Mutating a nanobody against a Flavobacteriaceae transcriptional repressor

The target was the C-terminal region of a transcriptional repressor from Flavobacteriaceae.

Target sequence: MVYPLYNDGNVYTILENTFLNSLKSFSLYEKKHGCPTNNLINEIGDHEKVYQRALKNIIEEWKTALIDLLERGKAENSIKKDISSTAVAVYLISSFEGIRGIRKLYDDDIVINDYLNGLSIYLKQLKH

Starting nanobody, numbered sequentially along the chain: EVQLVESGGGLVQAGGSLRLSCVASGIDIENRALAWYRQPPGNERDWVATIFRKKTYYADSVKGRFTVSRDNAKNTLYLQMNSLEPEDTATYYCWDYFPDIWGQGTLVTVSS

Predicted starting complex, target first:
């Protein structure tokens, strides 16, 4: 997830493809191997504090990479300058973690495709 | 295609040591958030350890006994398990948070 965000190129394309490719890989893996998956936000009793610290560091790097990509987009005039890169980054992370949980209720990819369509609409609102 | 393949499990007596390996393909593990989880027989999956960048994190039950590391040249994640206890008996999984891929697991049995 994080390292494709450092690629050169169109910011909108990088954002959309990073999320698409990640969700496609997840869906194919479950179908092929039959293993359940977890999101980062699962809580573990006696390990809660150390586990939360590990997750926080992962989330903070992801957030920083998204902010830097969005700020590059503003500098390149591809992203609206008057949006909060921090707010957008948190929204993108939250929506991705949300769909990873929601998809577990369904046997097909319809809800993932609906999510990706919604993501596309959202990202278009960020275009300069 | 991303794949994670665990190996190195087996039967060991309490107090013994094992090193688990997780070989990755389809991704470069160097800067990824990777973890070890375990599922004791008849129980839910528990977090064991995480490696992200140069930082490592351990569940309290394994801290000081287990060490997670990686070898970027071999694209392999390791879990060195020392001072094993019967409570460490579980199927051990390596996991890449993103794209949220699990290995098939490797069974560790610690006998008293």
């Amino acid at each position: 997830m994080v390292y494709p965000l450092y690629n050169d190129g169109n910011v909108y394309t990088i954002l959309e493809n990073t999320f698409l490719n990640s969700l496609k890989s997840f869906s194919l893996y479950e179908k092929k191997h039959g293993c359940p998956t977890n999101n980062l936000i699962n809580e573990i009793g006696d390990h809660e504090k150390v586990y939360q610290r590990a997750l926080k560091n992962i989330i903070e790097e992801w957030k920083t990479a998204l902010i830097d990509l969005l700020e590059r987009g503003k500098a390149e005039n591809s992203i609206k300058k008057d949006i909060s890169s921090t707010a957008v980054a948190v929204y993108l992370i939250s929506s991705f973690e949300g769909i990873r949980g929601i998809r577990k209720l369904y046997d097909d990819d319809i809800v993932i495709n609906d999510y990706l369509n919604g993501l596309s609409i959202y990202l278009k609102q960020l275009k300069h | 295609e991303v794949q994670l393949v665990e190996s190195g499990g087996g039967l060991v007596q309490a107090g013994g040591s094992l090193r688990l390996s997780c070989v990755a393909s389809g991704i470069d593990i160097e800067n990824r958030a990777l973890a070890w989880y375990r599922q004791p027989p008849g129980n839910e999956r528990d977090w064991v350890a995480t490696i992200f960048r140069k930082k490592t994190y351990y569940a309290d039950s394994v801290k000081g006994r287990f060490t997670v590391s990686r070898d970027n040249a071999k694209n392999t994640l390791y879990l060195q398990m020392n001072s094993l206890e019967p409570e460490d008996t579980a199927t051990y999984y390596c996991w890449d948070y993103f794209p949220d891929i699990w290995g098939q697991g490797t069974l560790v049995t610690v006998s008293s």

All structures and effects on binding here are a model's informed guesses, not measurements.

In the first round, D100F in CDR3 left predicted binding about unchanged. The aspartate had touched target F26, hydrogen-bonded to T37 and formed a salt bridge with R100. The phenylalanine lay against target L40 and R100 instead, while binder Y97 lost its hydrogen bonds to target E97 and R100 and reached L55. New nonpolar contact may have roughly paid for the lost polar bonds.

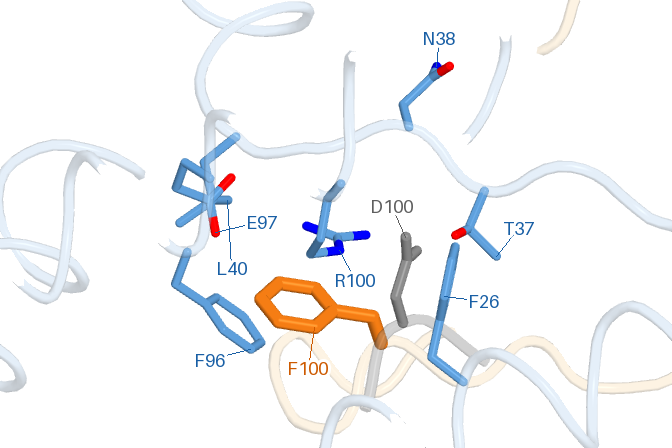
D100F near target F26, T37, L40 and R100, with the old side chain in gray, the new one in orange and target residues in blue. Here and below, any dashes link polar atoms that lie close in one sampled model; the text counts only contacts that most of the models share.

With F52Y applied to CDR2, predicted binding went down. The phenylalanine had rested on target N57, I58 and E61. The mutation added only a hydroxyl, but the variant could not be placed reliably, so there were no new contacts to explain the loss.

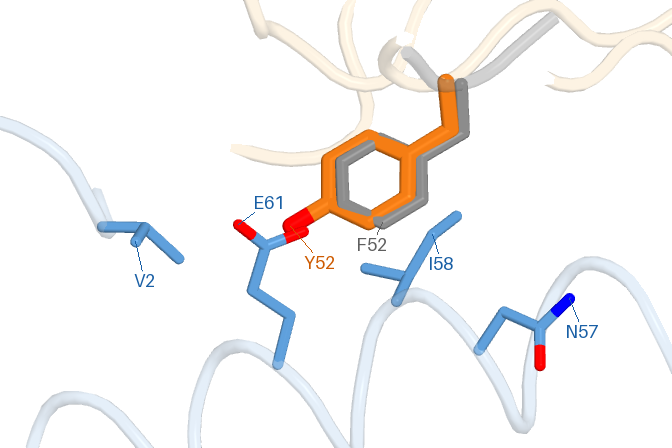
F52Y with target V2, N57, I58 and E61.

The computed effect of A33P in CDR1 was neutral. Proline touched target I58 just as alanine had, so either small nonpolar residue seemed to serve. A few contacts elsewhere dropped away, including binder Y57's hydrogen bond to target N57, and the mutation was not kept.

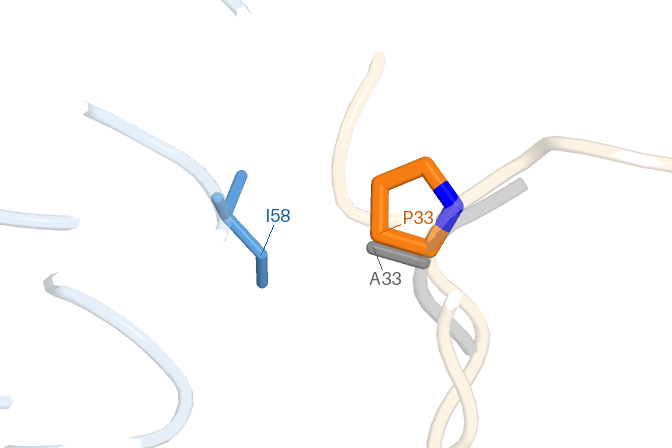
A33P beside target I58.

Given F52I, the variant was expected to fall short of the parent sequence. The ring against target N57, I58 and E61 gave way to a branched hydrocarbon, and again the binding mode was uncertain. Being hydrophobic was apparently not enough at this position.

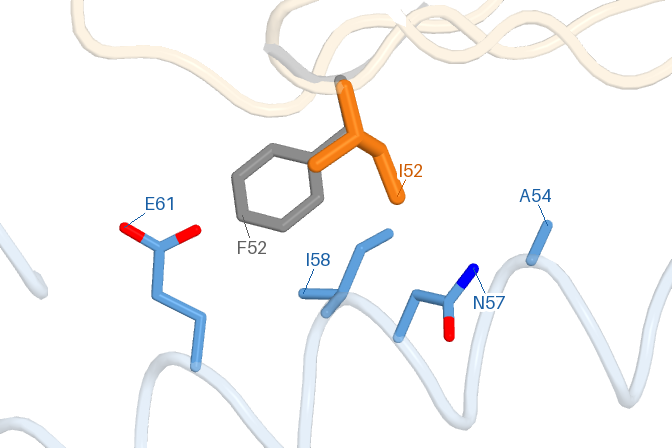
F52I laid onto the earlier design's pose, with target A54, N57, I58 and E61.

R53K in the binder's CDR2 was expected to leave affinity intact. Arginine had lain against target Y3 and hydrogen-bonded to it, while also forming a salt bridge with E61. Lysine kept the salt bridge and let go of Y3, suggesting that the arginine's hold on Y3 counted for little. The parent sequence stayed as it was.

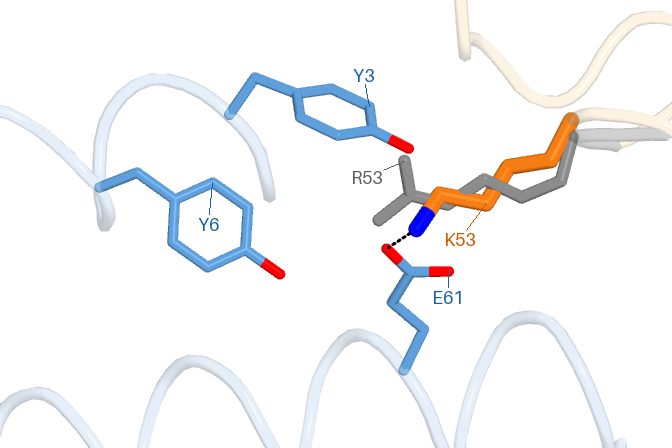
R53K with target Y3, Y6 and E61.

K55L, also in CDR2, weakened predicted binding. The lysine had only grazed target N57, and the leucine variant found no convincing position on the target. So slight a contact did not explain the result.

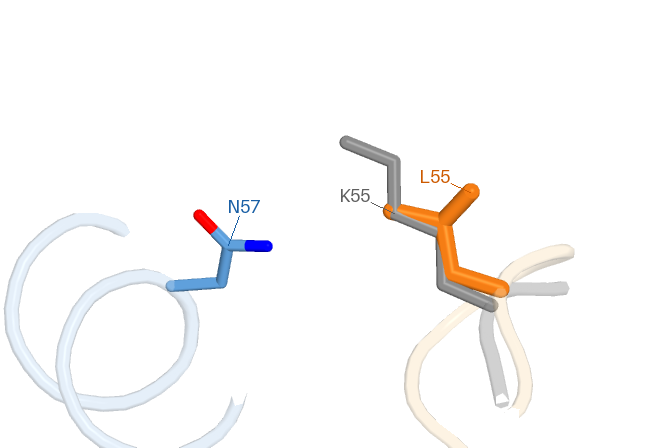
K55L near target N57.

When F52T was applied, predicted binding went up. Where phenylalanine had simply leaned on target N57, I58 and E61, threonine hydrogen-bonded to N57 and E61. Next door, binder R53 exchanged its salt bridge with E61 for a backbone hydrogen bond, and binder Y57 lost its hydrogen bond to N57. A small polar residue probably suited these two polar partners and let the loop settle against the helix, as neither the bulky tyrosine nor the nonpolar isoleucine could. F52T entered the parent sequence.

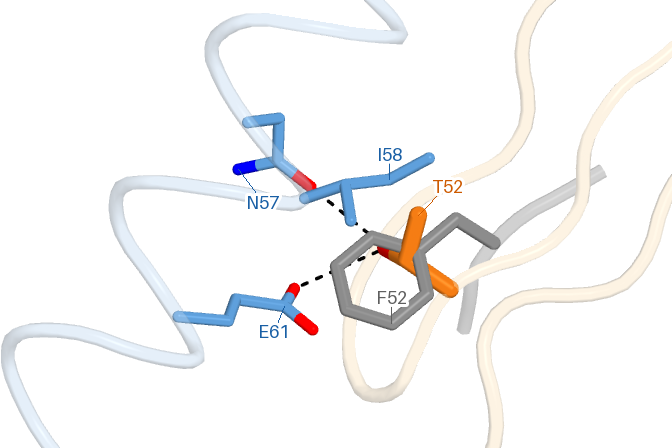
F52T with target N57, I58 and E61.

The modelled effect of T50I in CDR2 was favorable. Threonine had touched only target A54, whereas isoleucine reached Y51 as well. Elsewhere, binder W47 gained a hydrogen bond to target E48 and binder Y97 met target W62, though binder F98 left target I58. This stretch of the helix was largely nonpolar, and a somewhat longer aliphatic side chain presumably filled it better. T50I was carried forward.

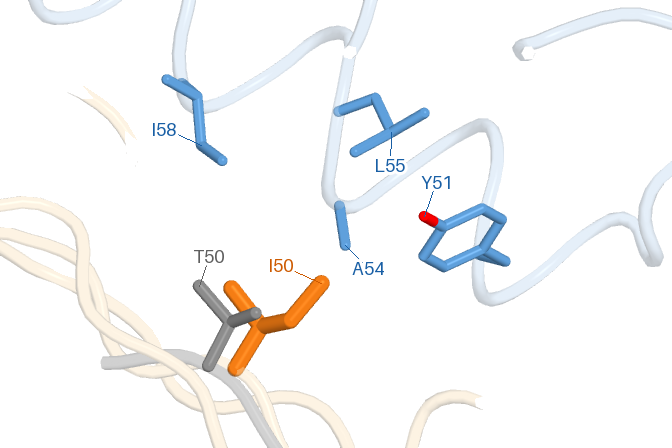
T50I with target Y51, A54, L55 and I58.

Given R53K on this new background, the variant was expected to surpass the parent sequence. The arginine was now held only by its backbone hydrogen bond to target E61. Lysine kept that bond and added contact with target Y6. Binder I50 also reached target I58, and binder Y97 moved from target L40 onto F96 and E97. The same mutation had been neutral earlier, so its value seemed to depend on how the loop sat once T52 and I50 were present. It was kept.

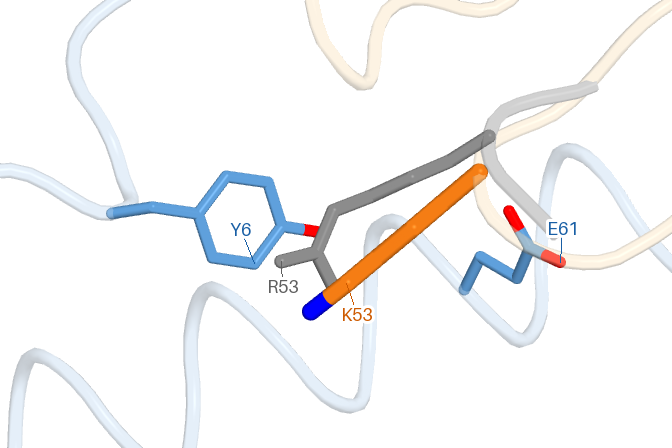
R53K with target Y6 and E61.

R32Q in CDR1 was expected to leave affinity much as it was. Arginine had rested on target Y3, while glutamine touched M1 and hydrogen-bonded to the backbone of M1, V2 and Y3. Bonds to a chain end that is probably mobile may be worth little, and the mutation was not adopted.

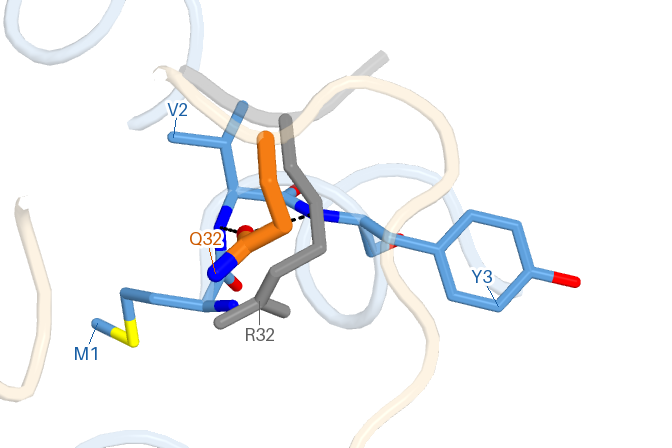
R32Q with target M1, V2 and Y3.

D100Y weakened predicted binding. By this stage the aspartate formed salt bridges with both target R100 and R103. Tyrosine lay against target F26, N38 and R100 but could replace neither bridge. Binder Y97 also slid from target F96 and E97 back to L40, and binder I50 lost target I58. An aromatic residue had been tolerated here in the starting design, so the charge may have mattered more once it engaged two arginines.

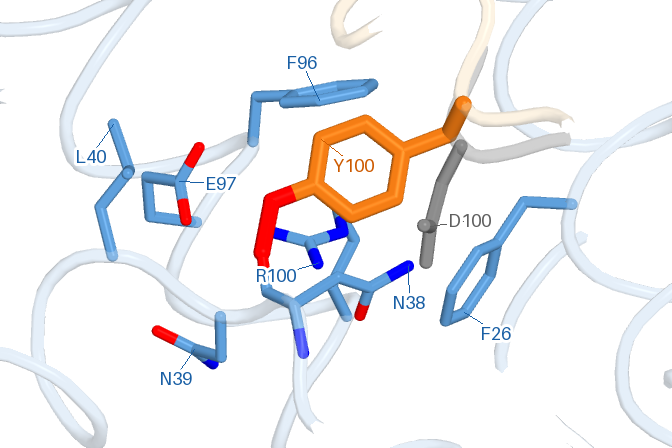
D100Y with target F26, N38, L40, F96, E97 and R100.

With K54D applied to CDR2, predicted binding stayed flat. Both residues hydrogen-bonded to target E61 through the backbone, which probably explained why even a charge reversal was tolerated. The aspartate did bring a like charge close to E61, and the parent sequence kept its lysine.

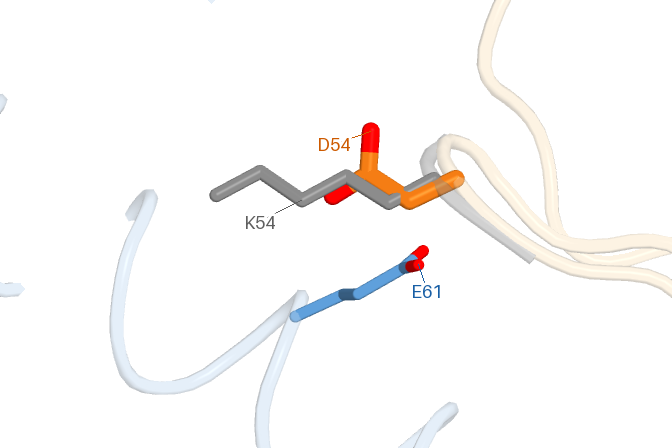
K54D beside target E61.

The computed effect of I50F was strongly detrimental. Phenylalanine kept isoleucine's contacts with target Y51, A54 and I58 and added L55, but binder K54 lost its backbone hydrogen bond to target E61. The ring may have been too large for the space, disturbing the rest of CDR2 even as it touched more of the helix.

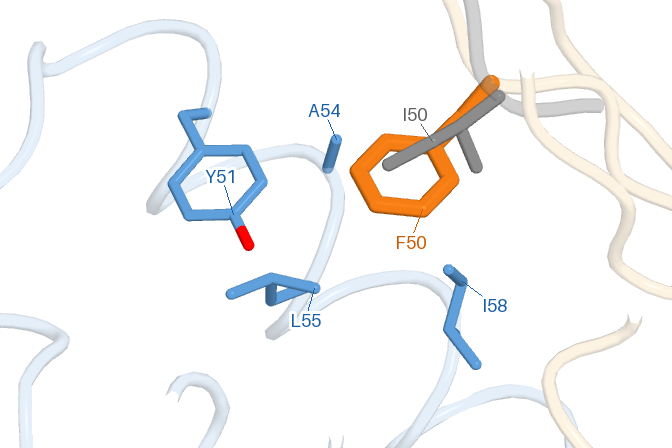
I50F with target Y51, A54, L55 and I58.

Given the reversion T52F, the variant was expected to fall far short of the parent sequence. The ring returned to target N57, I58 and E61 at the cost of threonine's hydrogen bonds, and the nanobody shifted on the target. Binder K53 and K54 both lost their backbone bonds to E61, and binder I50 lost I58. A salt bridge from K53 to E61 and renewed contact between binder N31 and target Y3 did not compensate. The small threonine appeared to set the position of the whole loop.

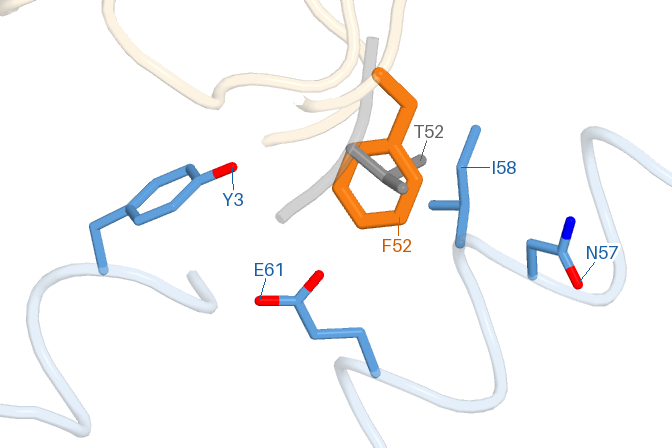
T52F with target Y3, N57, I58 and E61.

Y57P in CDR2 was expected to lower affinity sharply. The tyrosine had stretched across target V50, R53, A54 and N57 and hydrogen-bonded to N57. No trustworthy complex emerged for the variant. Proline removed both ring and hydroxyl and may also have distorted the binder's backbone, and these effects could not be separated.

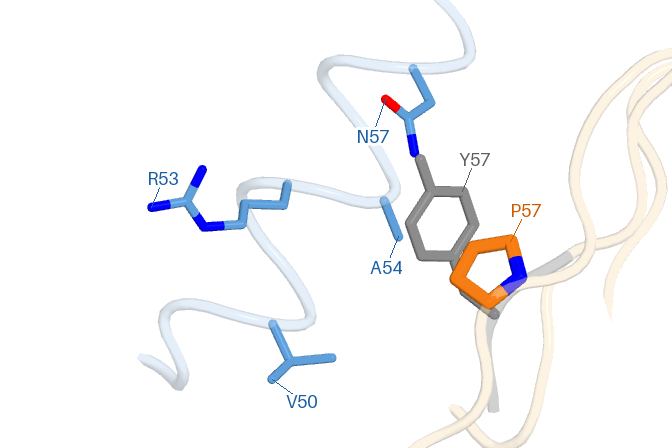
Y57P with target V50, R53, A54 and N57.

N31W in CDR1 weakened predicted binding. Asparagine had touched target Y6, and tryptophan lay on Y3 instead. Farther away, binder I50 lost target I58, binder Y57 lost its hydrogen bond to target N57, and binder Y97 left target F96. A large ring at the edge may have nudged the center of the interface out of place.

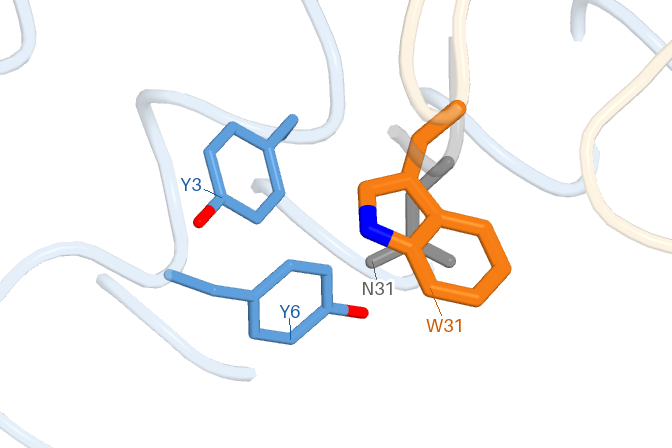
N31W with target Y3 and Y6.

When I27A was applied to CDR1, predicted binding held steady. Isoleucine and alanine each only brushed target M1, so there was presumably little to lose. The parent sequence was unchanged.

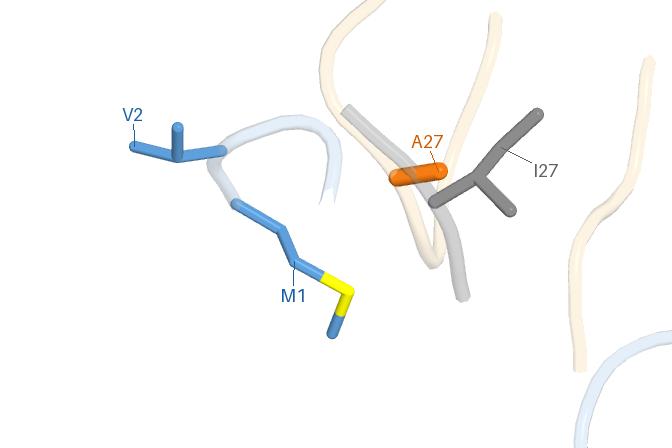
I27A near target M1 and V2.

The modelled effect of the reversion I50T was strongly detrimental. Isoleucine had spanned target Y51, A54 and I58, while threonine reached only A54. Binder Y57 lost its hydrogen bond to target N57, and binder Y97 retreated from target F96 and E97 to L40. With threonine apparently too small and polar and phenylalanine too large, the site seemed to call for a medium-sized aliphatic residue.

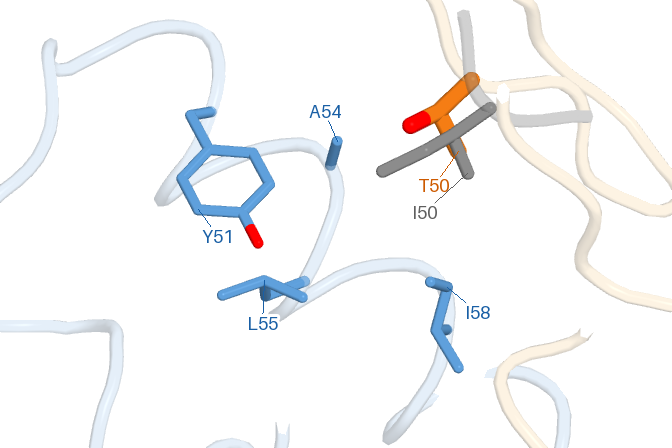
I50T with target Y51, A54, L55 and I58.

The best design overall carried T50I+F52T+R53K. It was predicted to bind far better than the starting nanobody, although its modelled interface was only moderately certain.

Final sequence: EVQLVESGGGLVQAGGSLRLSCVASGIDIENRALAWYRQPPGNERDWVAIITKKKTYYADSVKGRFTVSRDNAKNTLYLQMNSLEPEDTATYYCWDYFPDIWGQGTLVTVSS

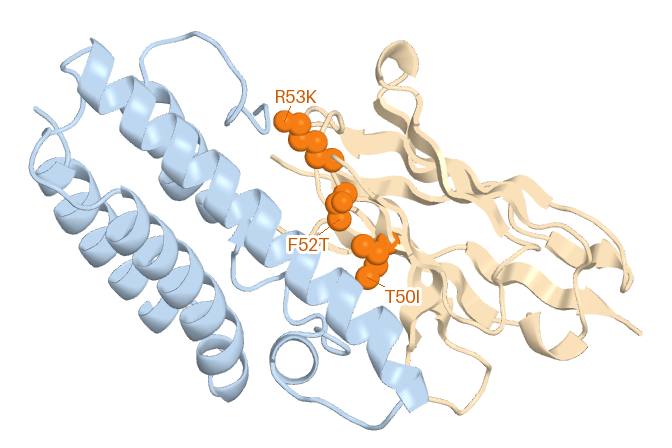
The whole final complex, with the target in pale blue, the binder in pale orange and the side chains that differ from the start as orange spheres.

The predictions favored, above all, a CDR2 fitted closely to the target helix running from V50 to W62. On the binder, that meant isoleucine at 50 against target Y51, A54 and I58, a small hydrogen-bonding threonine at 52 for target N57 and E61, and tyrosine at 57 lying along the helix. With those in place, lysine was preferred to arginine at 53, where it touched target Y6, and the backbone at 53 and 54 bonded to target E61. In CDR3, they favored aspartate at 100, facing target R100 and R103. Binder Y97 and F98 met a largely nonpolar surface around target W62 and F96, and framework Y37 and W47 held target Y51, though none of these four was mutated to test its contribution.

Binder positions 27, 32, 33 and 54 tolerated the mutations tried without predicted gain. The predictions argued against an aromatic ring or threonine at 50, an aromatic ring or isoleucine at 52, leucine at 55, proline at 57, tryptophan at 31, and tyrosine in place of the doubly paired D100. A side chain of the right size and polarity appeared to matter more than one that simply touched more of the target.